# Shaping a minibinder for a putative Coprothermobacter chemotaxis protein

This site on a putative chemotaxis protein from Coprothermobacter poses a mixed chemical problem. Its strands and loops present a nonpolar patch of isoleucine, leucine, valine and proline, bordered by asparagines, acidic side chains and backbone groups. A binder that displaces water here has both kinds of surface to accommodate.

Target sequence: MEEYVVFTLGDRKYAIALSNVVEILLPGSVYPIPNSAANVLGLTNIRGNILPVLDIKPLLGERENSSSELRRHVWIRSGNEDIVIVVDKVDGIKRVSEEDVAQPPEDLTVGKRIKKVILANNDLILVVDPLDLVG

Starting minibinder, 69 residues: SERVRVRLLRVALSIGPPESTAESLDRVLRFFRDYIKTDADADAFARTVAEALGKEELFRRYLEARRRQ

In silico complex, binder last:
Amino acid sequence: MEEYVVFTLGDRKYAIALSNVVEILLPGSVYPIPNSAANVLGLTNIRGNILPVLDIKPLLGERENSSSELRRHVWIRSGNEDIVIVVDKVDGIKRVSEEDVAQPPEDLTVGKRIKKVILANNDLILVVDPLDLVG
Amino acid sequence: SERVRVRLLRVALSIGPPESTAESLDRVLRFFRDYIKTDADADAFARTVAEALGKEELFRRYLEARRRQ
């Protein structure tokens, strides 16, 4: 059994292993850095920690949508890198057995970021490897 | 020169924040290393960090250190 944080981007549900999530926060101030990549929204300050804030929708093939009052910042630690991602909603934490994990359908591999999915009732939840978010 | 600019940012900006912020600064500089190509890029980064920390004196200190380069 493994635990995942389930979140929404656009019309799809995604998951990141709970062990890679440091904290889920209300969105704080984001300070843009000129000439950074388009998916880099800027820097944020969480209790004196300066962290990059990323828009991961382009990496996952999602389109930009309207802001949501349910929007959250998720502080992720992957290897020696810490990043913050912006999600439209945090759906909760899910315990998952290996029998509920499968290979993604071929049409969901377009972005090459998704190597496994979680089968939950009639939903497919796309598992994001945090290492793919930092490059 | 990219290496020198990143080194300058690390040294100049780490003096102001607490110890845990210094570690996070090292991580974020590693993340942005390939984006800091010119002196203007380094200046903008330093300004943004100082603004995010609410410490305007940190940016002034960075400019003084850069001038001595």
């Amino acid at each position: 059994m493994e635990e995942y944080v389930v979140f929404t981007l656009g019309d799809r549900k995604y998951a990141i292993a709970l062990s890679n999530v440091v904290e889920i926060l209300l969105p704080g101030s984001v300070y843009p850095i000129p000439n950074s990549a388009a998916n880099v929204l800027g820097l944020t300050n969480i209790r004196g920690n300066i962290l990059p804030v990323l828009d991961i929708k382009p990496l996952l093939g999602e389109r930009e949508n309207s802001s949501s009052e349910l929007r959250r910042h998720v502080w992720i630690r992957s290897g020696n890198e810490d990043i913050v991602i912006v999600v439209d909603k945090v759906d909760g934490i899910k315990r998952v057995s290996e029998e509920d994990v499968a290979q993604p359908p071929e049409d969901l591999t377009v972005g090459k970021r998704i190597k496994k999915v979680i089968l939950a009732n009639n939903d497919l939840i796309l598992v994001v490897d945090p290492l793919d978010l930092v490059g | 020169s990219e290496r020198v600019r990143v080194r300058l940012l690390r040294v100049a900006l780490s003096i102001g924040p607490p110890e845990s912020t210094a570690e996070s600064l090292d991580r974020v500089l590693r993340f942005f290393r390939d984006y800091i190509k010119t002196d203007a890029d380094a200046d903008a980064f330093a300004r943004t960090v100082a603004e995010a920390l609410g410490k305007e004196e940190l940016f002034r200190r960075y400019l003084e250190a850069r001038r001595r380069q």

All structures and outcomes here are computed, not measured. At the start, the binder's second helix lays Phe31 and Phe32 on the patch, while its third helix meets target Tyr31 and Ile33. Each mutant is built from, and compared with, the best design so far, called the working design.

Mutant 1. The predicted effect of Phe31Tyr/Tyr35Lys/Thr48Leu on binding is severely detrimental. Binder Phe31 normally rests on target Val40, Pro52, Leu54 and Ile83, with binder Tyr35 also covering Val40, but the mutant has no reliable placement. A hydroxyl and a charge may suit this surface poorly, although Thr48Leu could also contribute.

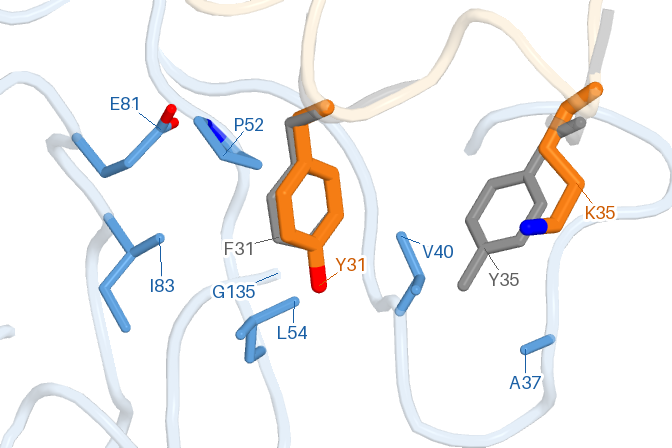
Phe31Tyr and Tyr35Lys near target Ala37, Val40 and Pro52, with old side chains gray, new ones orange and target residues blue. Only one of the repeated predictions is pictured each time, with dashes for its possible hydrogen bonds; some don't hold up in repeat predictions, and the text doesn't count them.

Mutant 2. The model suggests that Thr21Gln/Phe32Leu leaves affinity far lower than before. Binder Thr21 donates or accepts a hydrogen bond at the backbone of target Gly48, and binder Phe32 spans target Ile33, Val40, Leu43 and Pro52. No convincing complex remains, perhaps because glutamine overshoots or leucine underfills.

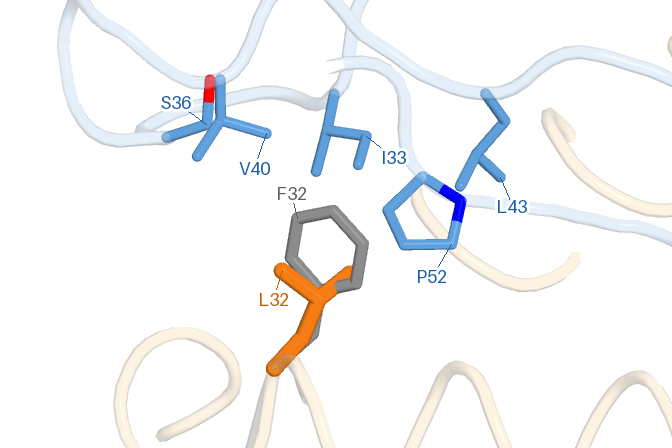
Phe32Leu among target Ile33, Val40, Leu43 and Pro52.

Mutant 3. There is reason to expect that Phe32His/Ala52Arg makes binding much weaker. Histidine brings polar atoms into a nonpolar cluster, while arginine replaces a small residue lying against target Tyr31. Either could explain why the binder's position becomes uncertain.

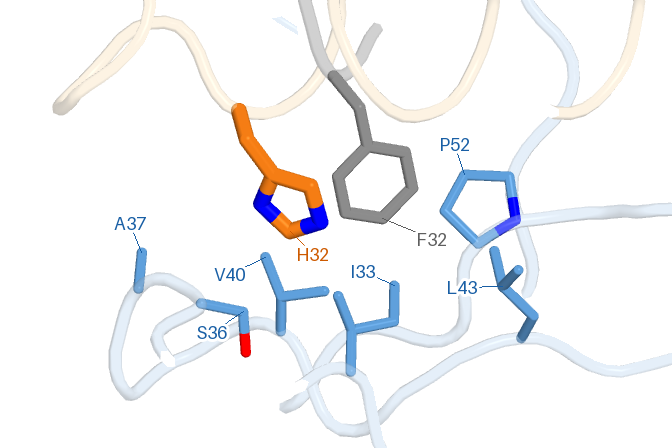
Phe32His beside target Ile33, Val40 and Leu43.

Mutant 4. According to the prediction, Phe31Trp makes the binder worse at holding the target. The indole keeps target Pro52, Leu54 and Ile83 but loses Val40. The larger ring finds no new partner and may fit awkwardly.

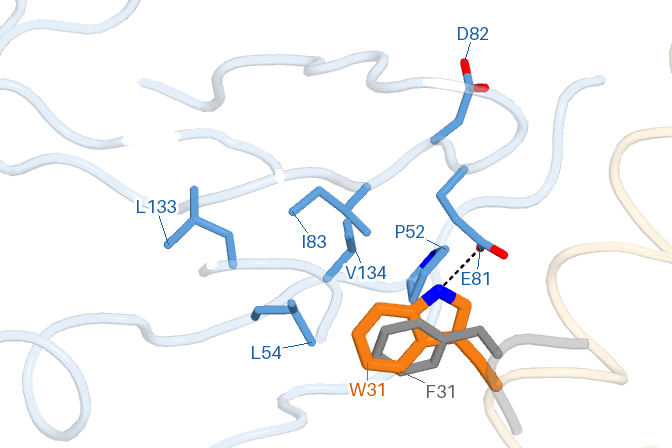
Phe31Trp near target Pro52, Leu54 and Ile83.

Mutant 5. In terms of predicted binding, Phe31Leu is neither a gain nor a loss, and it is not kept. Leucine retains only target Pro52, while binder Ser24 and Val28 settle against target Ile50, possibly compensating. Since leucine also gives up target Val40, that loss alone is unlikely to explain tryptophan's penalty.

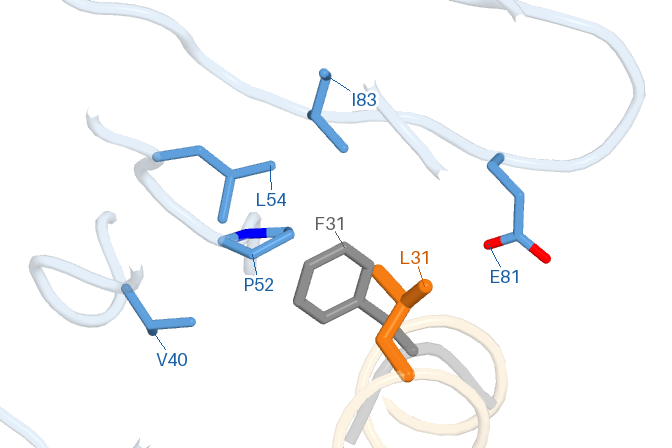
Phe31Leu with target Val40, Pro52, Leu54 and Ile83.

Mutant 6. If Asp41Tyr/Phe45Leu/Ala52Tyr is introduced, binding is expected to weaken sharply. In the working design, Asp41 grazes target Asn35, Phe45 meets target Ile33, and the backbone of Ala52 hydrogen-bonds to target Asn45. The new tyrosines may crowd this face of the third helix, but no dependable complex is available to check.

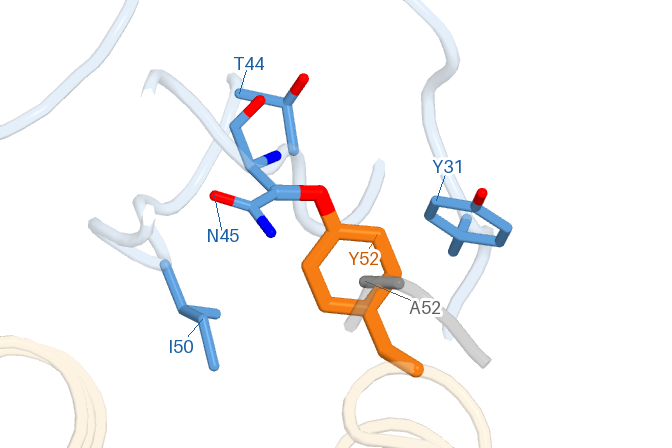
Ala52Tyr near target Tyr31, Asn45 and Ile50.

Mutant 7. The computed effect of Ser24Ala/Val28Leu/Thr48Asp is strongly unfavorable. Alanine removes the hydroxyl that bonds to the backbone of target Ile50, and aspartate puts charge where threonine contacts target Tyr31, Ile33 and Leu43. Both are plausible costs, though the binding mode is unresolved and the larger Leu28 may matter too.

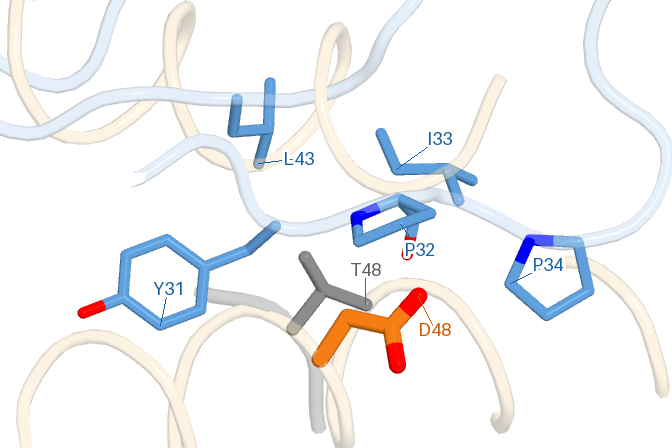
Thr48Asp overlaid on the earlier design's pose, near target Tyr31, Ile33 and Leu43.

Mutant 8. The model suggests that Glu51Lys/Ala52Pro leaves affinity greatly reduced. Both original residues lean on target Tyr31, and the mutant cannot be placed with confidence. Proline lacks the amide hydrogen that a helix uses and may distort this turn, but its effect is entangled with the charge reversal.

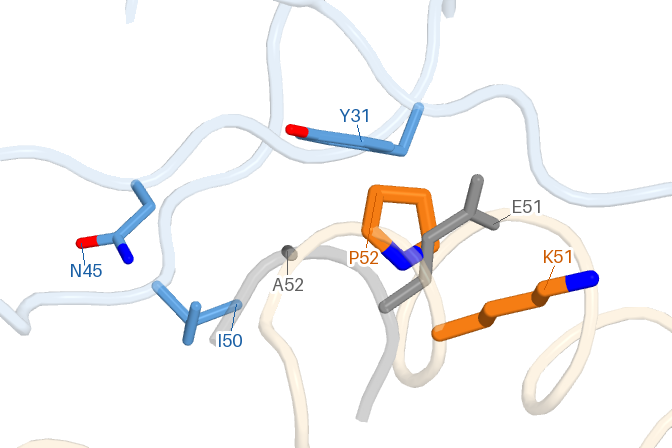
Glu51Lys and Ala52Pro superimposed on the earlier pose, beside target Tyr31 and Asn45.

Mutant 9. Thr48Trp can be expected to make binding far weaker. This mutation alone is enough to leave the complex ill-defined. Threonine nestles among target Tyr31, Ile33 and Leu43, in a space that is probably too tight for an indole.

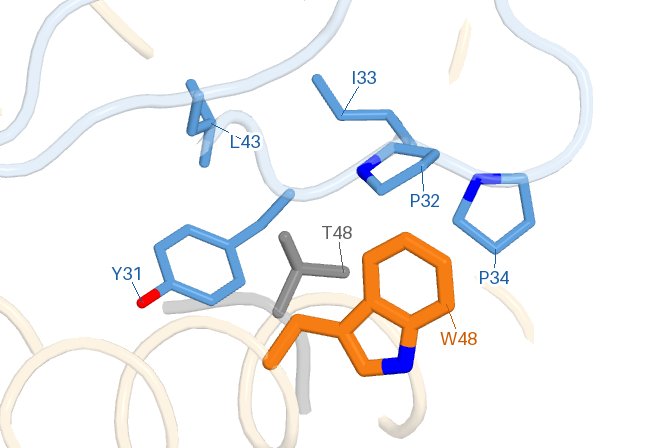
Thr48Trp among target Tyr31, Ile33 and Leu43.

Mutant 10. According to the prediction, Arg27Leu loosens the binder's hold. Leucine still touches target Asp82 and removes a positive charge near target Arg77, which ought to help. Elsewhere, binder Asp41 gains a hydrogen bond to target Asn35, while binder Phe31 loses target Ile83. These mixed changes do not clearly explain the decline.

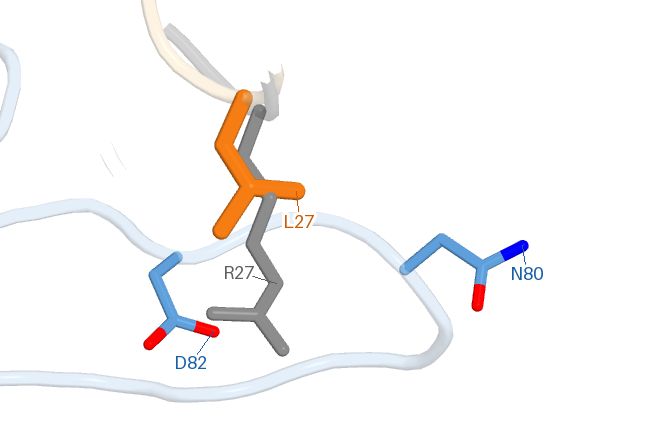
Arg27Leu beside target Asn80 and Asp82.

Mutant 11. In modelled binding, Phe32Met/Ala44Ile/Phe45Asn is a long step backward from the working design. Both phenylalanines originally contact target Ile33, and the alanine sits against target Pro34. No credible arrangement emerges, possibly because both rings are gone and isoleucine adds bulk beside the target loop.

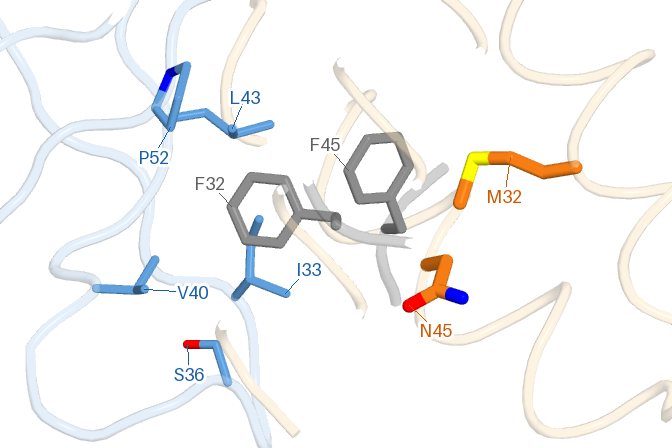
Phe32Met and Phe45Asn laid onto the earlier pose, near target Ile33, Leu43 and Pro52.

Mutant 12. If Lys55Asp is introduced, binding is predicted to improve, and this mutant becomes the working design. Neither residue at this loop position makes lasting contact with the target. Binder Leu25 gains target Ile50, while binder Phe31 loses target Val40. The benefit may be indirect, through loop shape or overall charge.

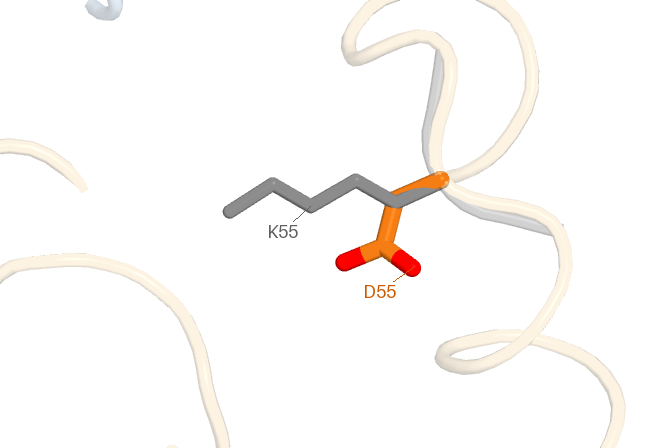
Lys55Asp, with no target residue near enough to draw.

Mutant 13. The predicted effect of Leu53Asp is highly detrimental. Leucine covers target Ile50, whereas the aspartate mutant finds no well-defined position. A carboxylate is costly to strip of water, and an isoleucine side chain offers it no polar partner, which probably accounts for the loss.

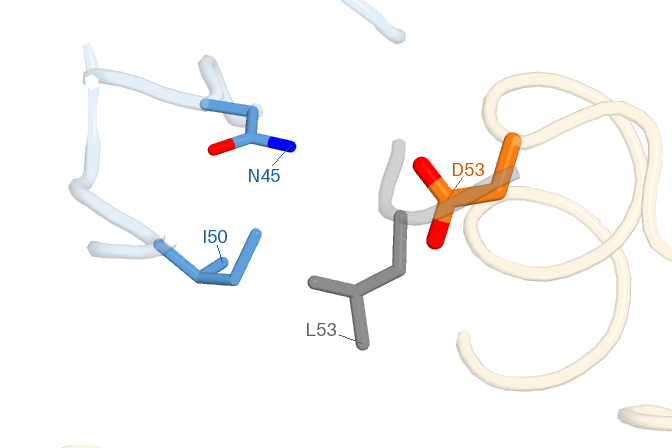
Leu53Asp overlaid on the earlier pose, next to target Asn45 and Ile50.

Mutant 14. The model suggests that Phe31Tyr/Phe45Leu leaves affinity much lower. The new tyrosine keeps target Pro52 and Leu54 but loses Ile83, and the leucine only skims target Ile33 and Leu43. Binder Thr21 also loses its hydrogen bond to target Gly48. New contacts from binder Ser24 and Arg27 apparently cannot compensate, and neither mutation can be singled out.

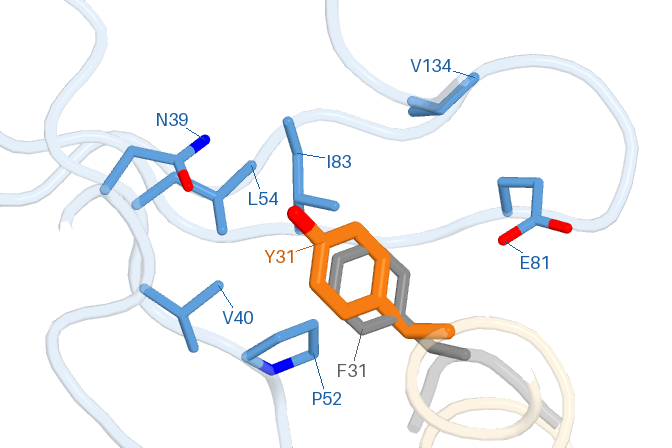
Phe31Tyr near target Pro52, Leu54 and Ile83.

Mutant 15. There is reason to expect that Ser24Ala/Tyr35Asn makes binding weaker. Alanine forfeits serine's contact with target Asn49 and its hydrogen bond to target Ile50. Asparagine trades packing against target Ser36 and Ala37 for a bond to the backbone of target Asn35. Binder Thr21 loses its hydrogen bond too, and the losses seem to outweigh a salt bridge gained between binder Arg30 and target Glu81.

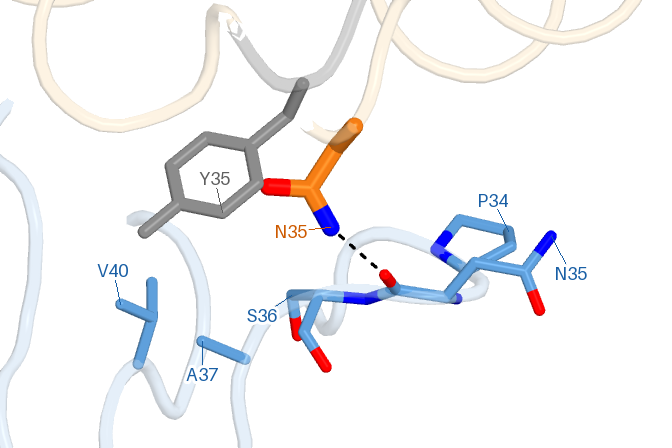
Tyr35Asn beside target Asn35, Ser36 and Ala37.

Mutant 16. According to the prediction, Val4Phe/Ser20Glu/Val28Ala makes the binder better at holding the target, and all three mutations are carried forward. Glutamate reaches target Asn49, packing and hydrogen-bonding where serine only brushes it. Alanine gives up target Pro52, and binder Phe4 has no stable target partner. Elsewhere, binder Arg27 forms a salt bridge with target Asp82, binder Phe31 regains target Val40, and binder Asp41 bonds to target Asn35. The added polar links may help, but the credit cannot be divided.

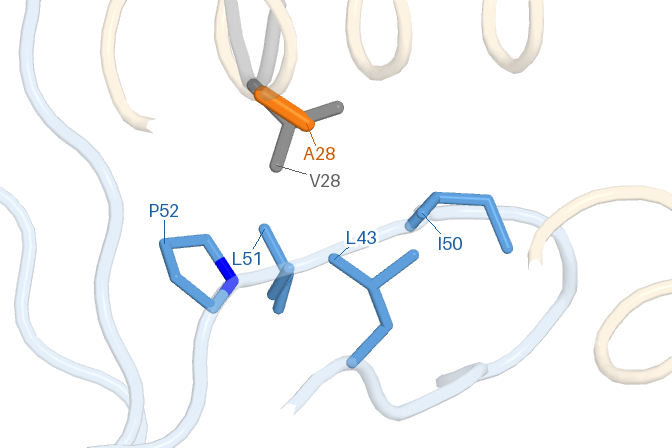
Val28Ala near target Leu43, Ile50 and Pro52.

Mutant 17. In terms of computed binding, Leu8Phe/Ile15Ala is an improvement, and it becomes the working design. Both positions lie in the first helix, without persistent target contact before or after. Binder Ser24 gains packing against target Ile50, so the pair may adjust how the helices sit, although the contacts explain little.

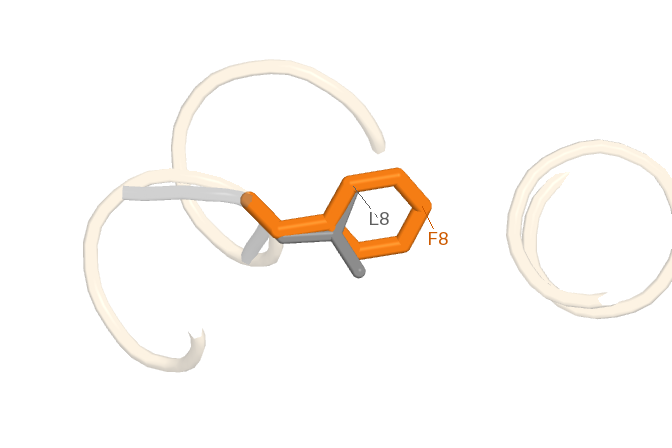
Leu8Phe, with no target residue within drawing range.

Mutant 18. If Leu25Ala/Phe31Arg/Ala52Leu is introduced, binding is expected to weaken greatly. Arginine gains a salt bridge to target Glu81 but abandons target Val40 and Leu54. The alanine keeps target Ile50, and the new leucine adds target Leu43, Thr44 and Ile50, while binder Glu20 loses target Asn49. The additions seemingly fail to repay the lost nonpolar cover and hydrogen bond.

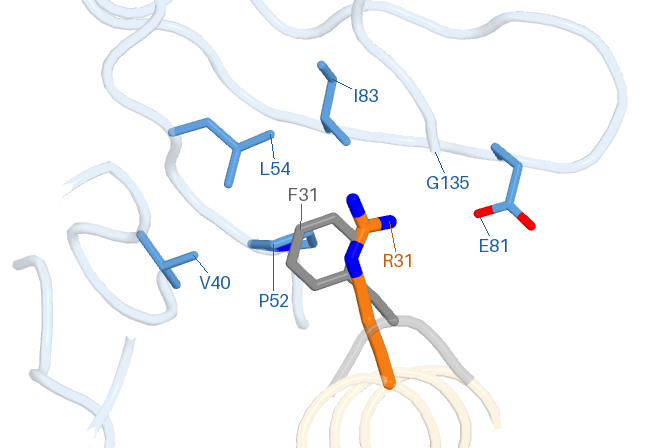
Phe31Arg with target Val40, Pro52, Leu54 and Glu81.

The best design overall is mutant 17, which carries Val4Phe/Leu8Phe/Ile15Ala/Ser20Glu/Val28Ala/Lys55Asp. It is predicted to bind far better than the start, with a confidently modelled interface.

Final sequence: SERFRVRFLRVALSAGPPEETAESLDRALRFFRDYIKTDADADAFARTVAEALGDEELFRRYLEARRRQ

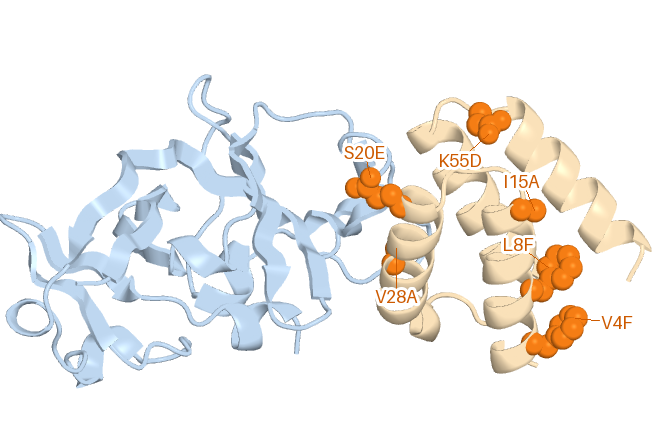
The final complex, with the target pale blue, the binder pale orange and side chains changed from the start as orange spheres.

For this target, the predictions favor a nonpolar center that fits closely. Binder Phe32 and Phe45 cover target Ile33, binder Leu25 and Leu53 cover target Ile50, and binder Tyr35 lies along target Ser36 and Ala37. Binder position 31 accepts phenylalanine or leucine, and compact threonine suits position 48. At the edge, the favored design hydrogen-bonds through Glu20, Thr21 and Ser24 to target Asn49, Gly48 and Ile50, respectively. Away from the interface, the predictions also favor binder Asp55 and the Phe8/Ala15 pair.

The clearest things to avoid, each predicted from a single mutation, are tryptophan at binder position 31 or 48, aspartate at 53 and leucine at 27. Replacing binder Ser24, Phe32, Tyr35, Phe45 or Ala52, or making position 31 polar, also looks unfavorable, although that evidence comes only from combined mutations.